Side-chain replacements in a nanobody against 3-methyl-2-oxobutanoate hydroxymethyltransferase

The target is this bacterial 3-methyl-2-oxobutanoate hydroxymethyltransferase sequence: MMNKKTVSFIRKQKNIKKLTMLTCYDYLTAKIFNETELDMVLIGDSLGNVFSGYETTVPVTVDEIIYHTKAVKRGAFNPLIVSDMPFMSYQASTEEGMRNAGRIMKEGLCDAVKLEGGLEIAELVYKMTKSGIPVMGHIGLQPQSVHQMGGFRVIGRKEEEIQRLIEEAKALEEAGAFSVVLELVPEKTAEKVSQSIAIPTIGIGSGSLCDGQVLVVSDMLGLNPADFKHNKKYLNLYELIKKAAESYISEVEKQIFPGKENSF

The starting nanobody (VHH) is: DVQLVESGGGVVQPGGSLRLSCVASGYTFEIVRMGWYRQAPGKEREKVAHIIGGSFAKYADSAKGRFTISRDESKNTVYLQMNSLRPEDTAAYYCRAQLGYSAPSYWGQGTLVTVSS

Folding the sequences together gives this model.
């Protein structure tokens, strides 16, 4: 029997079993994931890129996150549902961040929110968790800060950066975060960060020594044809969809479909 | 460079109070965390308290209930109110500041606190 994965359950898995997380943007995929042992789904601001076709995640709005959260919530009951807070929904002030997190929780009915940032957002995370809003942190590469970071790069090769990541993870834990994503952090650095805190680390491009992993669903399914080092394609969905559509088009043009069994 | 100037140290009897101040200047990015550390003779430097933003404060066990950290963000000044002082609180007290998006932290020169009869 599958049970609802709670924040408490997620926290308890550290050093017991590796946690699994996938992005999810729609009802039907959510239903499928609900039939698996997947621990968490993320309504990621990555939808801006892989669903909506923007070049970055920067344009994603709170209304879009809520829309997709509602759709996912209708299909997935068992995994913990985490919704991203989009760019500029929390960076300008803690009060604005609190209100937007409240909207996402109240309107989308997700279980938790995810924010990007380290020390600079720890006070906001503290206020959120004190108000009953569960928070997943995100350090290392921060896609919402891509312009300031100068693009994609590995974070945490230099000793000073390693120590800063450890301090940021500890600050997010102290603020009450239940988990922290590590993106594009060297494997040995991610191990050090993971060992420095009691809450689970969820890696993407950060090696096998994190407490769990997250992937973008379209990358995992091979719907996105782009190849990135940190991804693995478990399916070639791009070609499967193309072939299915070509078959359908051919059958309609040749009057094979609809057949008698598809007719009244 | 960021400069940190501590003040408010001195000699006080057991049970007394002191208020330490640390003023930051010369910063080019927002200071996101400030804190107080201390080093007693022959001991390692240890955290006493820190504050993130204006309200998220954390304390070492030795400081809880006796010390209060506060921050005036508009002046980039951090305070440590020390009450019910004990001889074991005798130490050099150092201010630390950390900027956003910057890996290094900055330290003050320290202010001496002596608790004795």
């Amino acid at each position: 029997m599958m049970n609802k994965k709670t924040v408490s359950f997620i926290r308890k898995q550290k050093n017991i079993k590796k946690l699994t997380m996938l992005t999810c943007y729609d009802y039907l995929t959510a239903k499928i994931f609900n039939e698996t042992e997947l621990d968490m789904v993320l309504i990621g601001d990555s939808l801006g890129n892989v669903f909506s076709g923007y070049e970055t995640t920067v344009p994603v709005t709170v209304d879009e996150i809520i829309y997709h959260t509602k759709a996912v919530k209708r299909g997935a009951f068992n995994p913990l549902i985490v919704s991203d807070m989009p760019f500029m929904s929390y960076q300008a002030s803690t009060e604005e961040g609190m209100r937007n997190a409240g909207r996402i929780m109240k309107e989308g009915l997700c279980d938790a929110v995810k924010l990007e940032g380290g020390l600079e957002i720890a006070e906001l995370v503290y206020k959120m968790t004190k108000s009953g809003i569960p928070v997943m942190g995100h350090i290392g590469l921060q896609p919402q800060s891509v312009h300031q970071m100068g693009g994609f790069r590995v974070i945490g090769r230099k000793e000073e950066e390693i120590q800063r990541l450890i301090e940021e993870a500890k600050a997010l834990e102290e603020a009450g975060a239940f988990s922290v994503v590590l993106e594009l952090v060297p494997e040995k650095t991610a191990e050090k960060v993971s060992q420095s805190i009691a809450i689970p680390t969820i890696g993407i491009g950060s090696g096998s020594l994190c407490d769990g992993q997250v992937l973008v669903v379209s990358d995992m399914l091979g719907l996105n044809p782009a190849d990135f080092k940190h991804n693995k394609k478990y399916l070639n969905l791009y070609e499967l969809i193309k072939k299915a559509a070509e078959s359908y088009i051919s059958e309609v043009e040749k009057q094979i479909f609809p057949g008698k069994e598809n007719s009244f | 460079d960021v400069q940190l100037v501590e003040s408010g140290g001195g000699v006080v009897q057991p049970g007394g109070s002191l208020r330490l101040s640390c003023v930051a200047s010369g910063y080019t990015f927002e200071i996101v965390r400030m804190g107080w550390y201390r080093q007693a003779p022959g001991k390692e430097r240890e955290k006493v308290a820190h504050i993130i933003g204006g309200s998220f404060a954390k304390y070492a066990d030795s400081a809880k209930g006796r010390f209060t950290i506060s921050r005036d963000e508009s002046k980039n000044t951090v305070y440590l109110q020390m009450n019910s002082l004990r001889p074991e609180d005798t130490a050099a007290y150092y201010c630390r500041a950390q900027l956003g998006y910057s890996a290094p932290s900055y330290w003050g020169q320290g202010t001496l606190v002596t608790v004795s009869s």

The site is largely helical. The target's L119, A122, Y126 and A175 offer nonpolar surface among the acidic E120, E123, E167 and E174, with R164 providing a positive charge. The nanobody's CDR1 meets target L119, E120 and E167, its CDR2 lies across E123 and E174, and its CDR3 runs past R164. Numbering is sequential along each chain, not by an antibody scheme, and every residue mentioned from 119 upward is the target's. All structures and binding outcomes here are computational estimates, and none has been measured.

1. Modelling G53→E + F56→Y against the target places it far below the starting design. In the original CDR2, G53 grazes target E123, while F56 rests against A122, E123, Y126, E174 and A175. The mutant has no reliable pose, so there are no new contacts to inspect. A glutamate beside E123 could be repelled, and the tyrosine hydroxyl could fit poorly, but this pair cannot separate those possibilities.

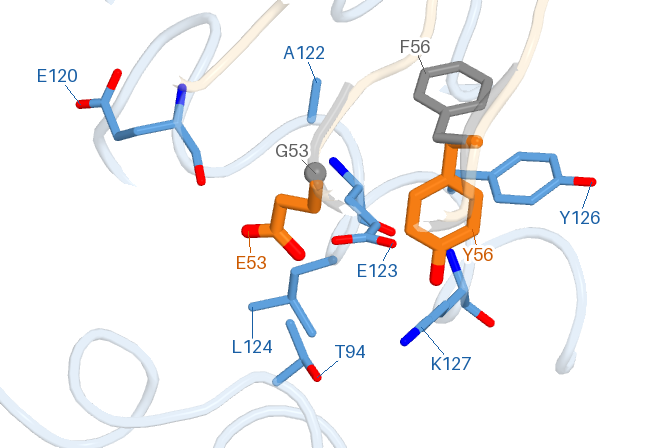
G53→E + F56→Y laid onto the earlier pose, with old side chains in gray, new ones in orange and target residues, including E120, E123 and Y126, in blue. Each close-up shows one of several predicted models, with close polar atoms joined by dashes; some don't hold up in repeat predictions, and the text doesn't count them.

2. Should Q98→Y be made, recognition of the target is predicted to deteriorate relative to the start. This CDR3 glutamine leans on target L119 and hydrogen-bonds to E167. A rigid, bulky ring may struggle to reproduce that bond, although the mutant cannot be placed well enough to tell. The starting design stays.

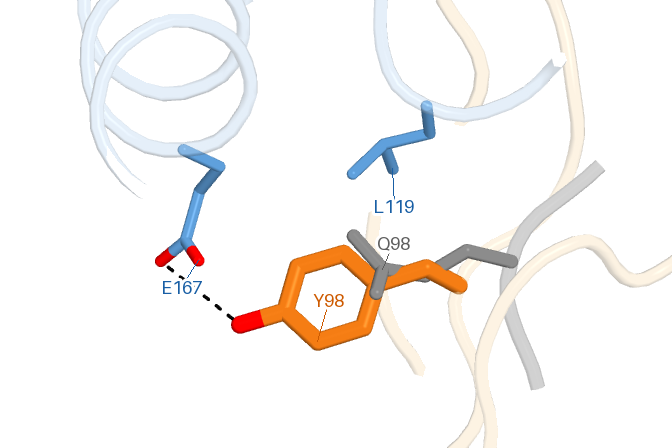
Q98→Y with target L119 and E167.

3. Predicted binding with G53→D + A103→P worsens sharply, so neither replacement is kept. Beforehand, G53 just reaches target E123, and A103 in CDR3 sits against E160. Afterwards, no dependable binding geometry emerges. An acid at 53 is again a suspect, but proline also restricts the backbone and might reshape CDR3.

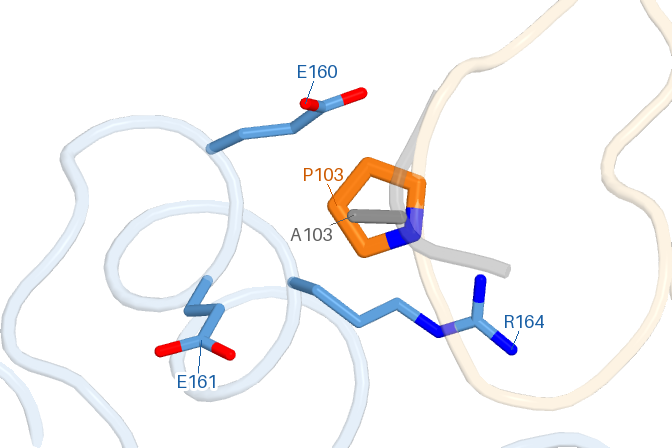
A103→P laid onto the earlier pose, with target E160, E161 and R164.

4. With I52→Y + A103→Y in place, the binder is predicted to far outperform the start. Where I52 touches target L119 and A122, the larger Y52 also reaches E123, A171 and E174, hydrogen-bonding to the last. Y103 trades the alanine's E160 contact for packing against L119, R164 and E168, with hydrogen bonds to E120, E168 and the L119 backbone. Elsewhere in the binder, H50 gains a hydrogen bond to E174, while R96 loses its salt bridge to E167, Q98 its L119 contact and L99 its backbone bond to R164. Tyrosine plausibly suits this mixed surface because its ring covers nonpolar atoms while its hydroxyl can donate to a carboxylate. Both replacements are carried forward.

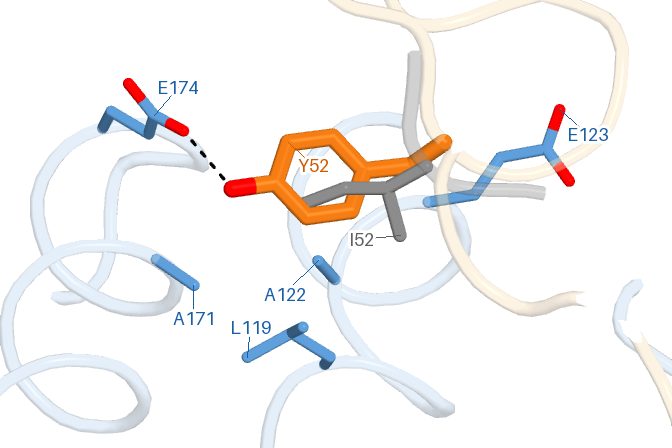
I52→Y with target L119, A122, E123, A171 and E174.

5. Modelling puts Q98→Y + Y103→A about level with the best design so far, which stays unchanged. Y98 lies against target L119 and E167 instead of hydrogen-bonding to E167. A103 gives up the tyrosine's network and settles against E160 and E161, while binder L99 and S102 gain backbone hydrogen bonds to R164. CDR3 seems able to exchange one set of contacts for another.

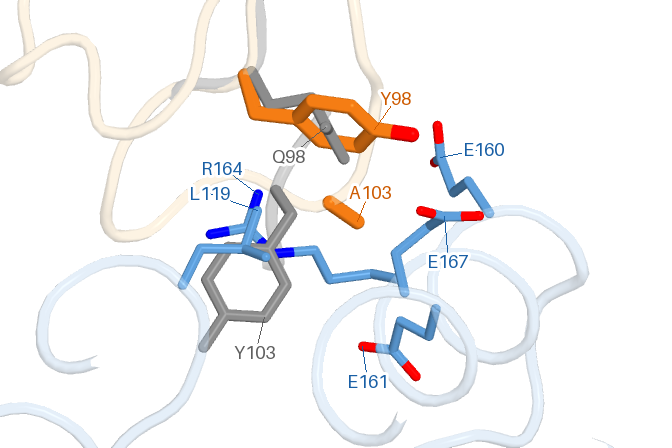
Q98→Y + Y103→A, with the old binder laid onto the new pose, near target L119, E160, R164 and E167.

6. Should Y103→A be made alone, recognition is expected to continue essentially unaltered. The hydrogen bonds to target L119, E120 and E168 disappear, and alanine only brushes R164. However, binder R96 regains its salt bridge to E167, Q98 its packing on L119 and L99 its backbone bond to R164, which may compensate. This mutant is simply the start plus I52→Y, so Y52 appears sufficient for the large gain in mutant 4. The best design so far keeps Y103.

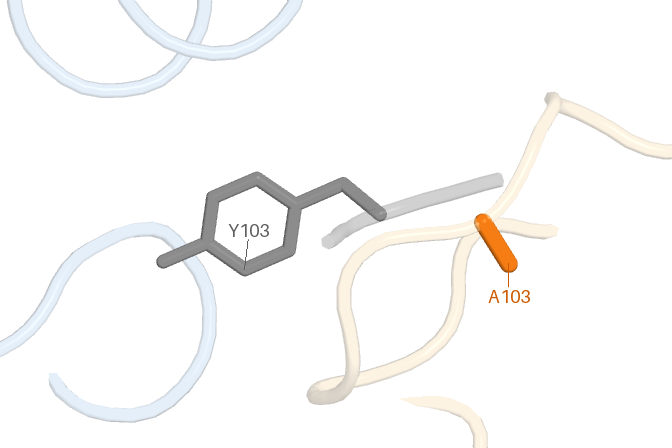
Y103→A, with the old binder laid onto the new pose and no target residue near enough to draw.

7. Computed binding with Y52→K worsens greatly. The tyrosine spans target L119, A122, E123, A171 and E174 and hydrogen-bonds to E174, whereas the lysine mutant finds no convincing pose. A positive charge looks attractive among so many glutamates, but a thin, flexible chain probably cannot replace the ring's coverage of leucine and alanines. Y52 stays.

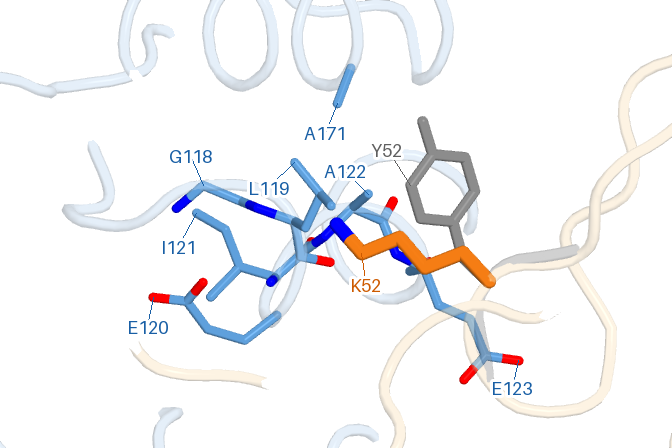
Y52→K laid onto the earlier pose, with target residues including L119, A122, E123 and A171.

8. With S102→E in place, the binder is predicted to outperform the best design so far. Serine at this CDR3 position makes only glancing contact with target R164, while glutamate packs against it. The longer reach and opposite charge probably both help, although no salt bridge is seen. Even an acidic site can welcome an acid where the immediate partner is basic. E102 is carried forward with Y52 and Y103.

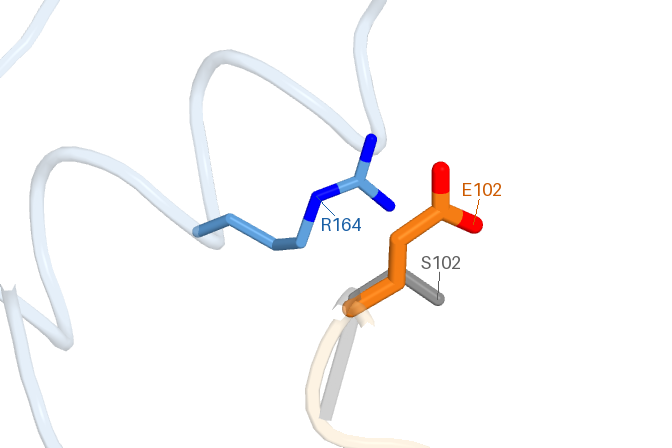
S102→E with target R164.

9. Modelling places R33→W + F56→I far below the best design so far. R33 in CDR1 lies against target L119 and forms a salt bridge with E167, and F56 covers the patch around A122, Y126 and A175. The mutant yields no trustworthy pose. Tryptophan cannot make that salt bridge, and isoleucine lacks phenylalanine's flat face, so either or both could be responsible.

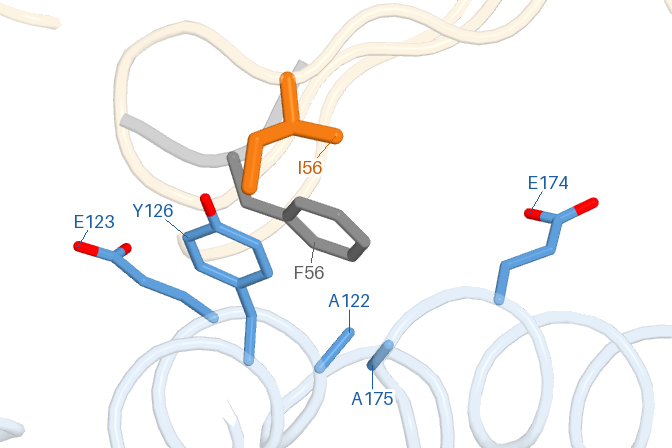
F56→I with target A122, E123, Y126, E174 and A175.

10. Should F56→L + Y101→E be made, predicted recognition deteriorates severely. L56 retains target Y126 and A175 but loses A122, E123 and E174. In CDR3, position 101 exchanges a faint contact with Q148 for an equally faint one with R164. The binder shifts, and its E102 no longer packs against R164. Reduced coverage at 56 is a plausible cause, though a second acid next to E102 may contribute. Neither replacement is kept.

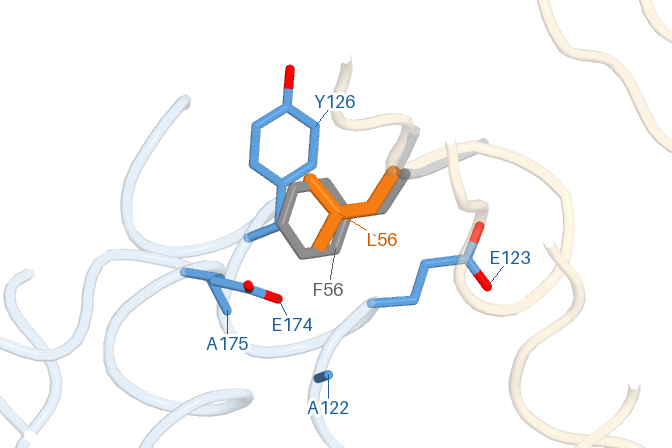
F56→L with target A122, E123, Y126, E174 and A175.

11. Modelled binding with G53→D alone worsens greatly. Aspartate gains a backbone hydrogen bond to target E123, which glycine hardly touches. Next door, however, binder Y52 loses its packing on A171 and its hydrogen bond to E174, and binder R33 comes off L119. The likely problem is a side chain disturbing the seating of CDR2, perhaps aggravated by repulsion from E123. That would also fit mutants 1 and 3, and G53 stays.

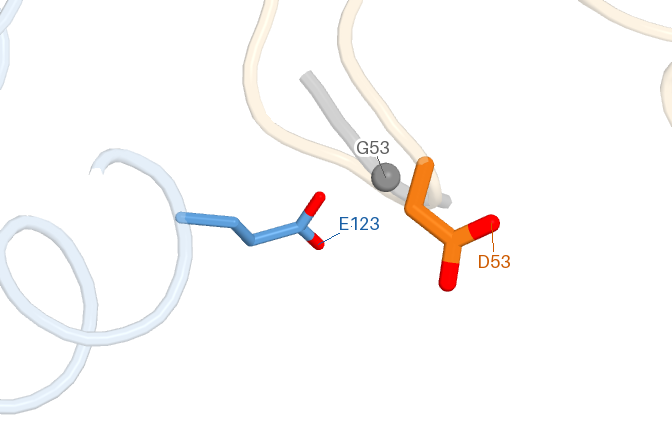
G53→D with target E123.

12. With S55→T + K58→R in CDR2, the binder is expected to roughly match the best design so far. Threonine preserves serine's backbone and side-chain hydrogen bonds to target E123 and adds contact with K127. R58 hydrogen-bonds to the backbone of E174, a residue that lysine packs against, and binder Y52 picks up contact with L119. Both replacements conserve the original chemistry, which may be why little changes. Neither is adopted.

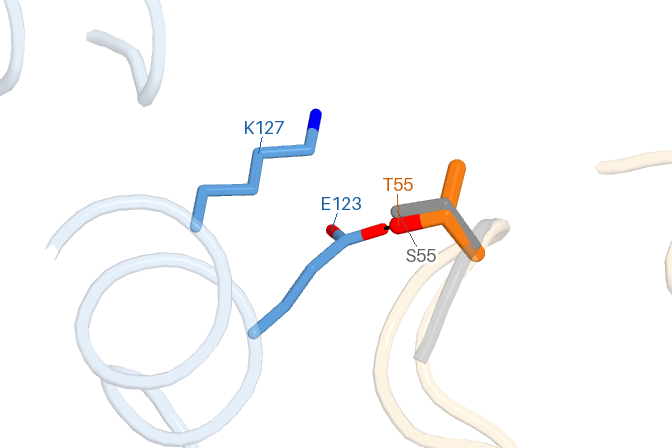
S55→T with target E123 and K127.

13. Modelling Q98→Y, now alongside Y52, E102 and Y103, places it below the best design so far. The hydrogen bond to target E167 again gives way to packing on L119 and E167. Binder L99 and E102 gain backbone bonds to R164, and Y101 settles on Q148. Against that, R33 loses its packing on L119, E102 its packing on R164 and Y103 its bond to the L119 backbone. Since Y98 is tolerated in mutant 5 but not here or in mutant 2, its cost seems to depend on the surrounding residues. Q98 stays.

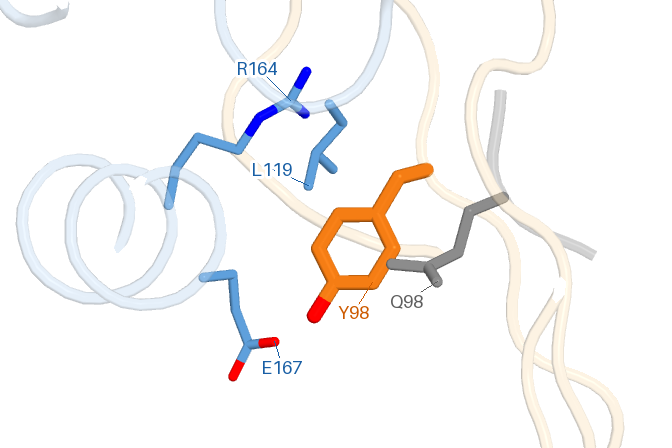
Q98→Y with target L119, R164 and E167.

14. Predicted binding with K58→R alone holds about steady. Arginine keeps lysine's packing against target E174 and adds a hydrogen bond to its backbone. Either long, positive side chain appears to suit this spot, and the extra bond brings no clear benefit, so K58 remains.

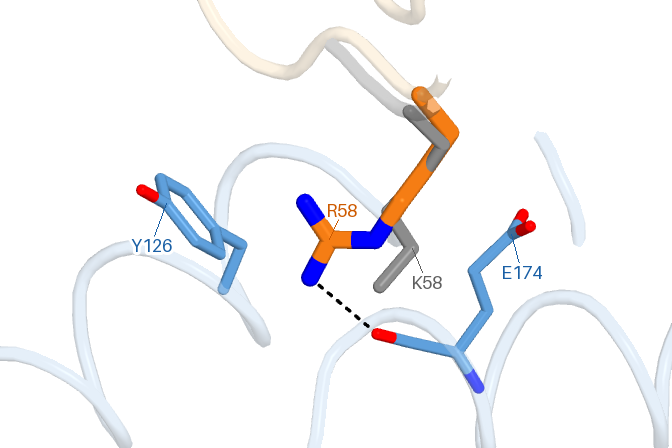
K58→R with target Y126 and E174.

15. With V32→N + F56→Y in place, the binder is predicted to underperform the best design so far by a wide margin. N32 in CDR1 touches target L119 and E120 just as valine does, and Y56 keeps the phenylalanine's contacts except E174. But the pose moves: binder H50 and Y52 lose their hydrogen bonds to E174, and E102 its packing on R164. New contacts from Y52 and Q98 to L119, and from the L99 backbone to R164, evidently do not compensate. Either a polar amide against L119 or the added hydroxyl at 56 could be at fault.

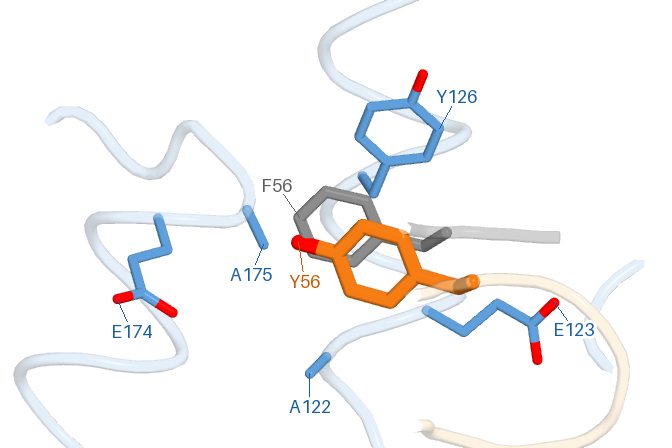
F56→Y with target A122, E123, Y126, E174 and A175.

16. Should G53→N + R96→H be made, recognition is expected to deteriorate steeply. N53 only skims target E120 and E123, while position 96 in CDR3 goes from a marginal contact with E167 to no stable contact. Binder F56 gains a backbone bond to E123, but S55 loses a hydrogen bond to that residue and Y52 loses A171. That last loss echoes G53→D and suggests that even a neutral side chain at 53 disturbs the loop, though a cost from H96 cannot be excluded. Neither replacement is kept.

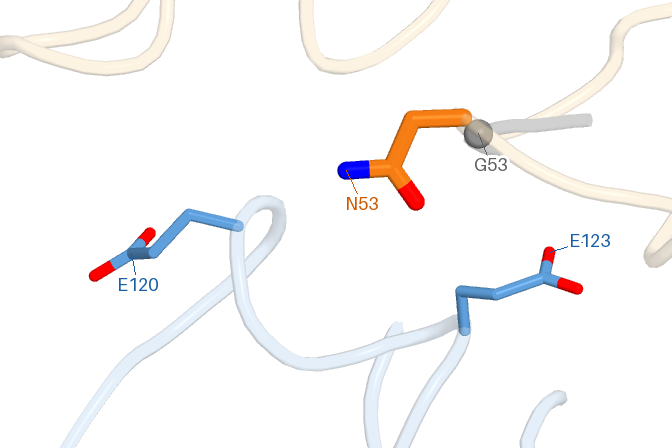
G53→N with target E120 and E123.

The best design overall is mutant 8, which carries I52→Y + S102→E + A103→Y and is predicted to bind far better than the start, with a confidently modelled interface. Its sequence is: DVQLVESGGGVVQPGGSLRLSCVASGYTFEIVRMGWYRQAPGKEREKVAHIYGGSFAKYADSAKGRFTISRDESKNTVYLQMNSLRPEDTAAYYCRAQLGYEYPSYWGQGTLVTVSS

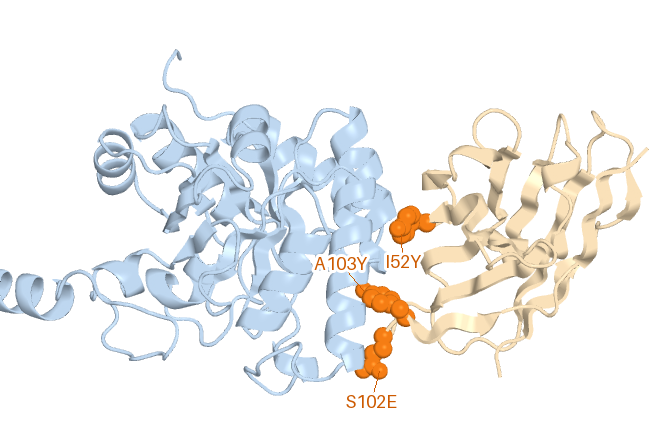
The whole final complex, with the target in pale blue, the binder in pale orange and side chains that differ from the start as orange spheres.

For this target, the predictions favor a binder anchored by an aromatic CDR2. Position 52 does best as tyrosine, covering target A122 and A171 and joining binder H50 in hydrogen-bonding to E174. Glycine is favored at 53, with the G54 backbone and a small hydroxyl residue at 55 engaging target E123. Phenylalanine is the safest choice at 56, although its alternatives appear only alongside other replacements. Lysine and arginine serve about equally at 58.

Outside CDR2, the favored design keeps V32 and R33 against target L119, with R33 and Q98 bonding to E167, and puts glutamate at 102 beside target R164. Position 103 accepts tyrosine or alanine where they are compared, despite their very different contacts.

The predictions argue against adding a side chain at 53, swapping the ring at 52 for lysine and, in most backgrounds tried, putting tyrosine at 98. Charge is best matched to the neighboring target residue, and a new contact is best judged by what it displaces, particularly around binder Y52.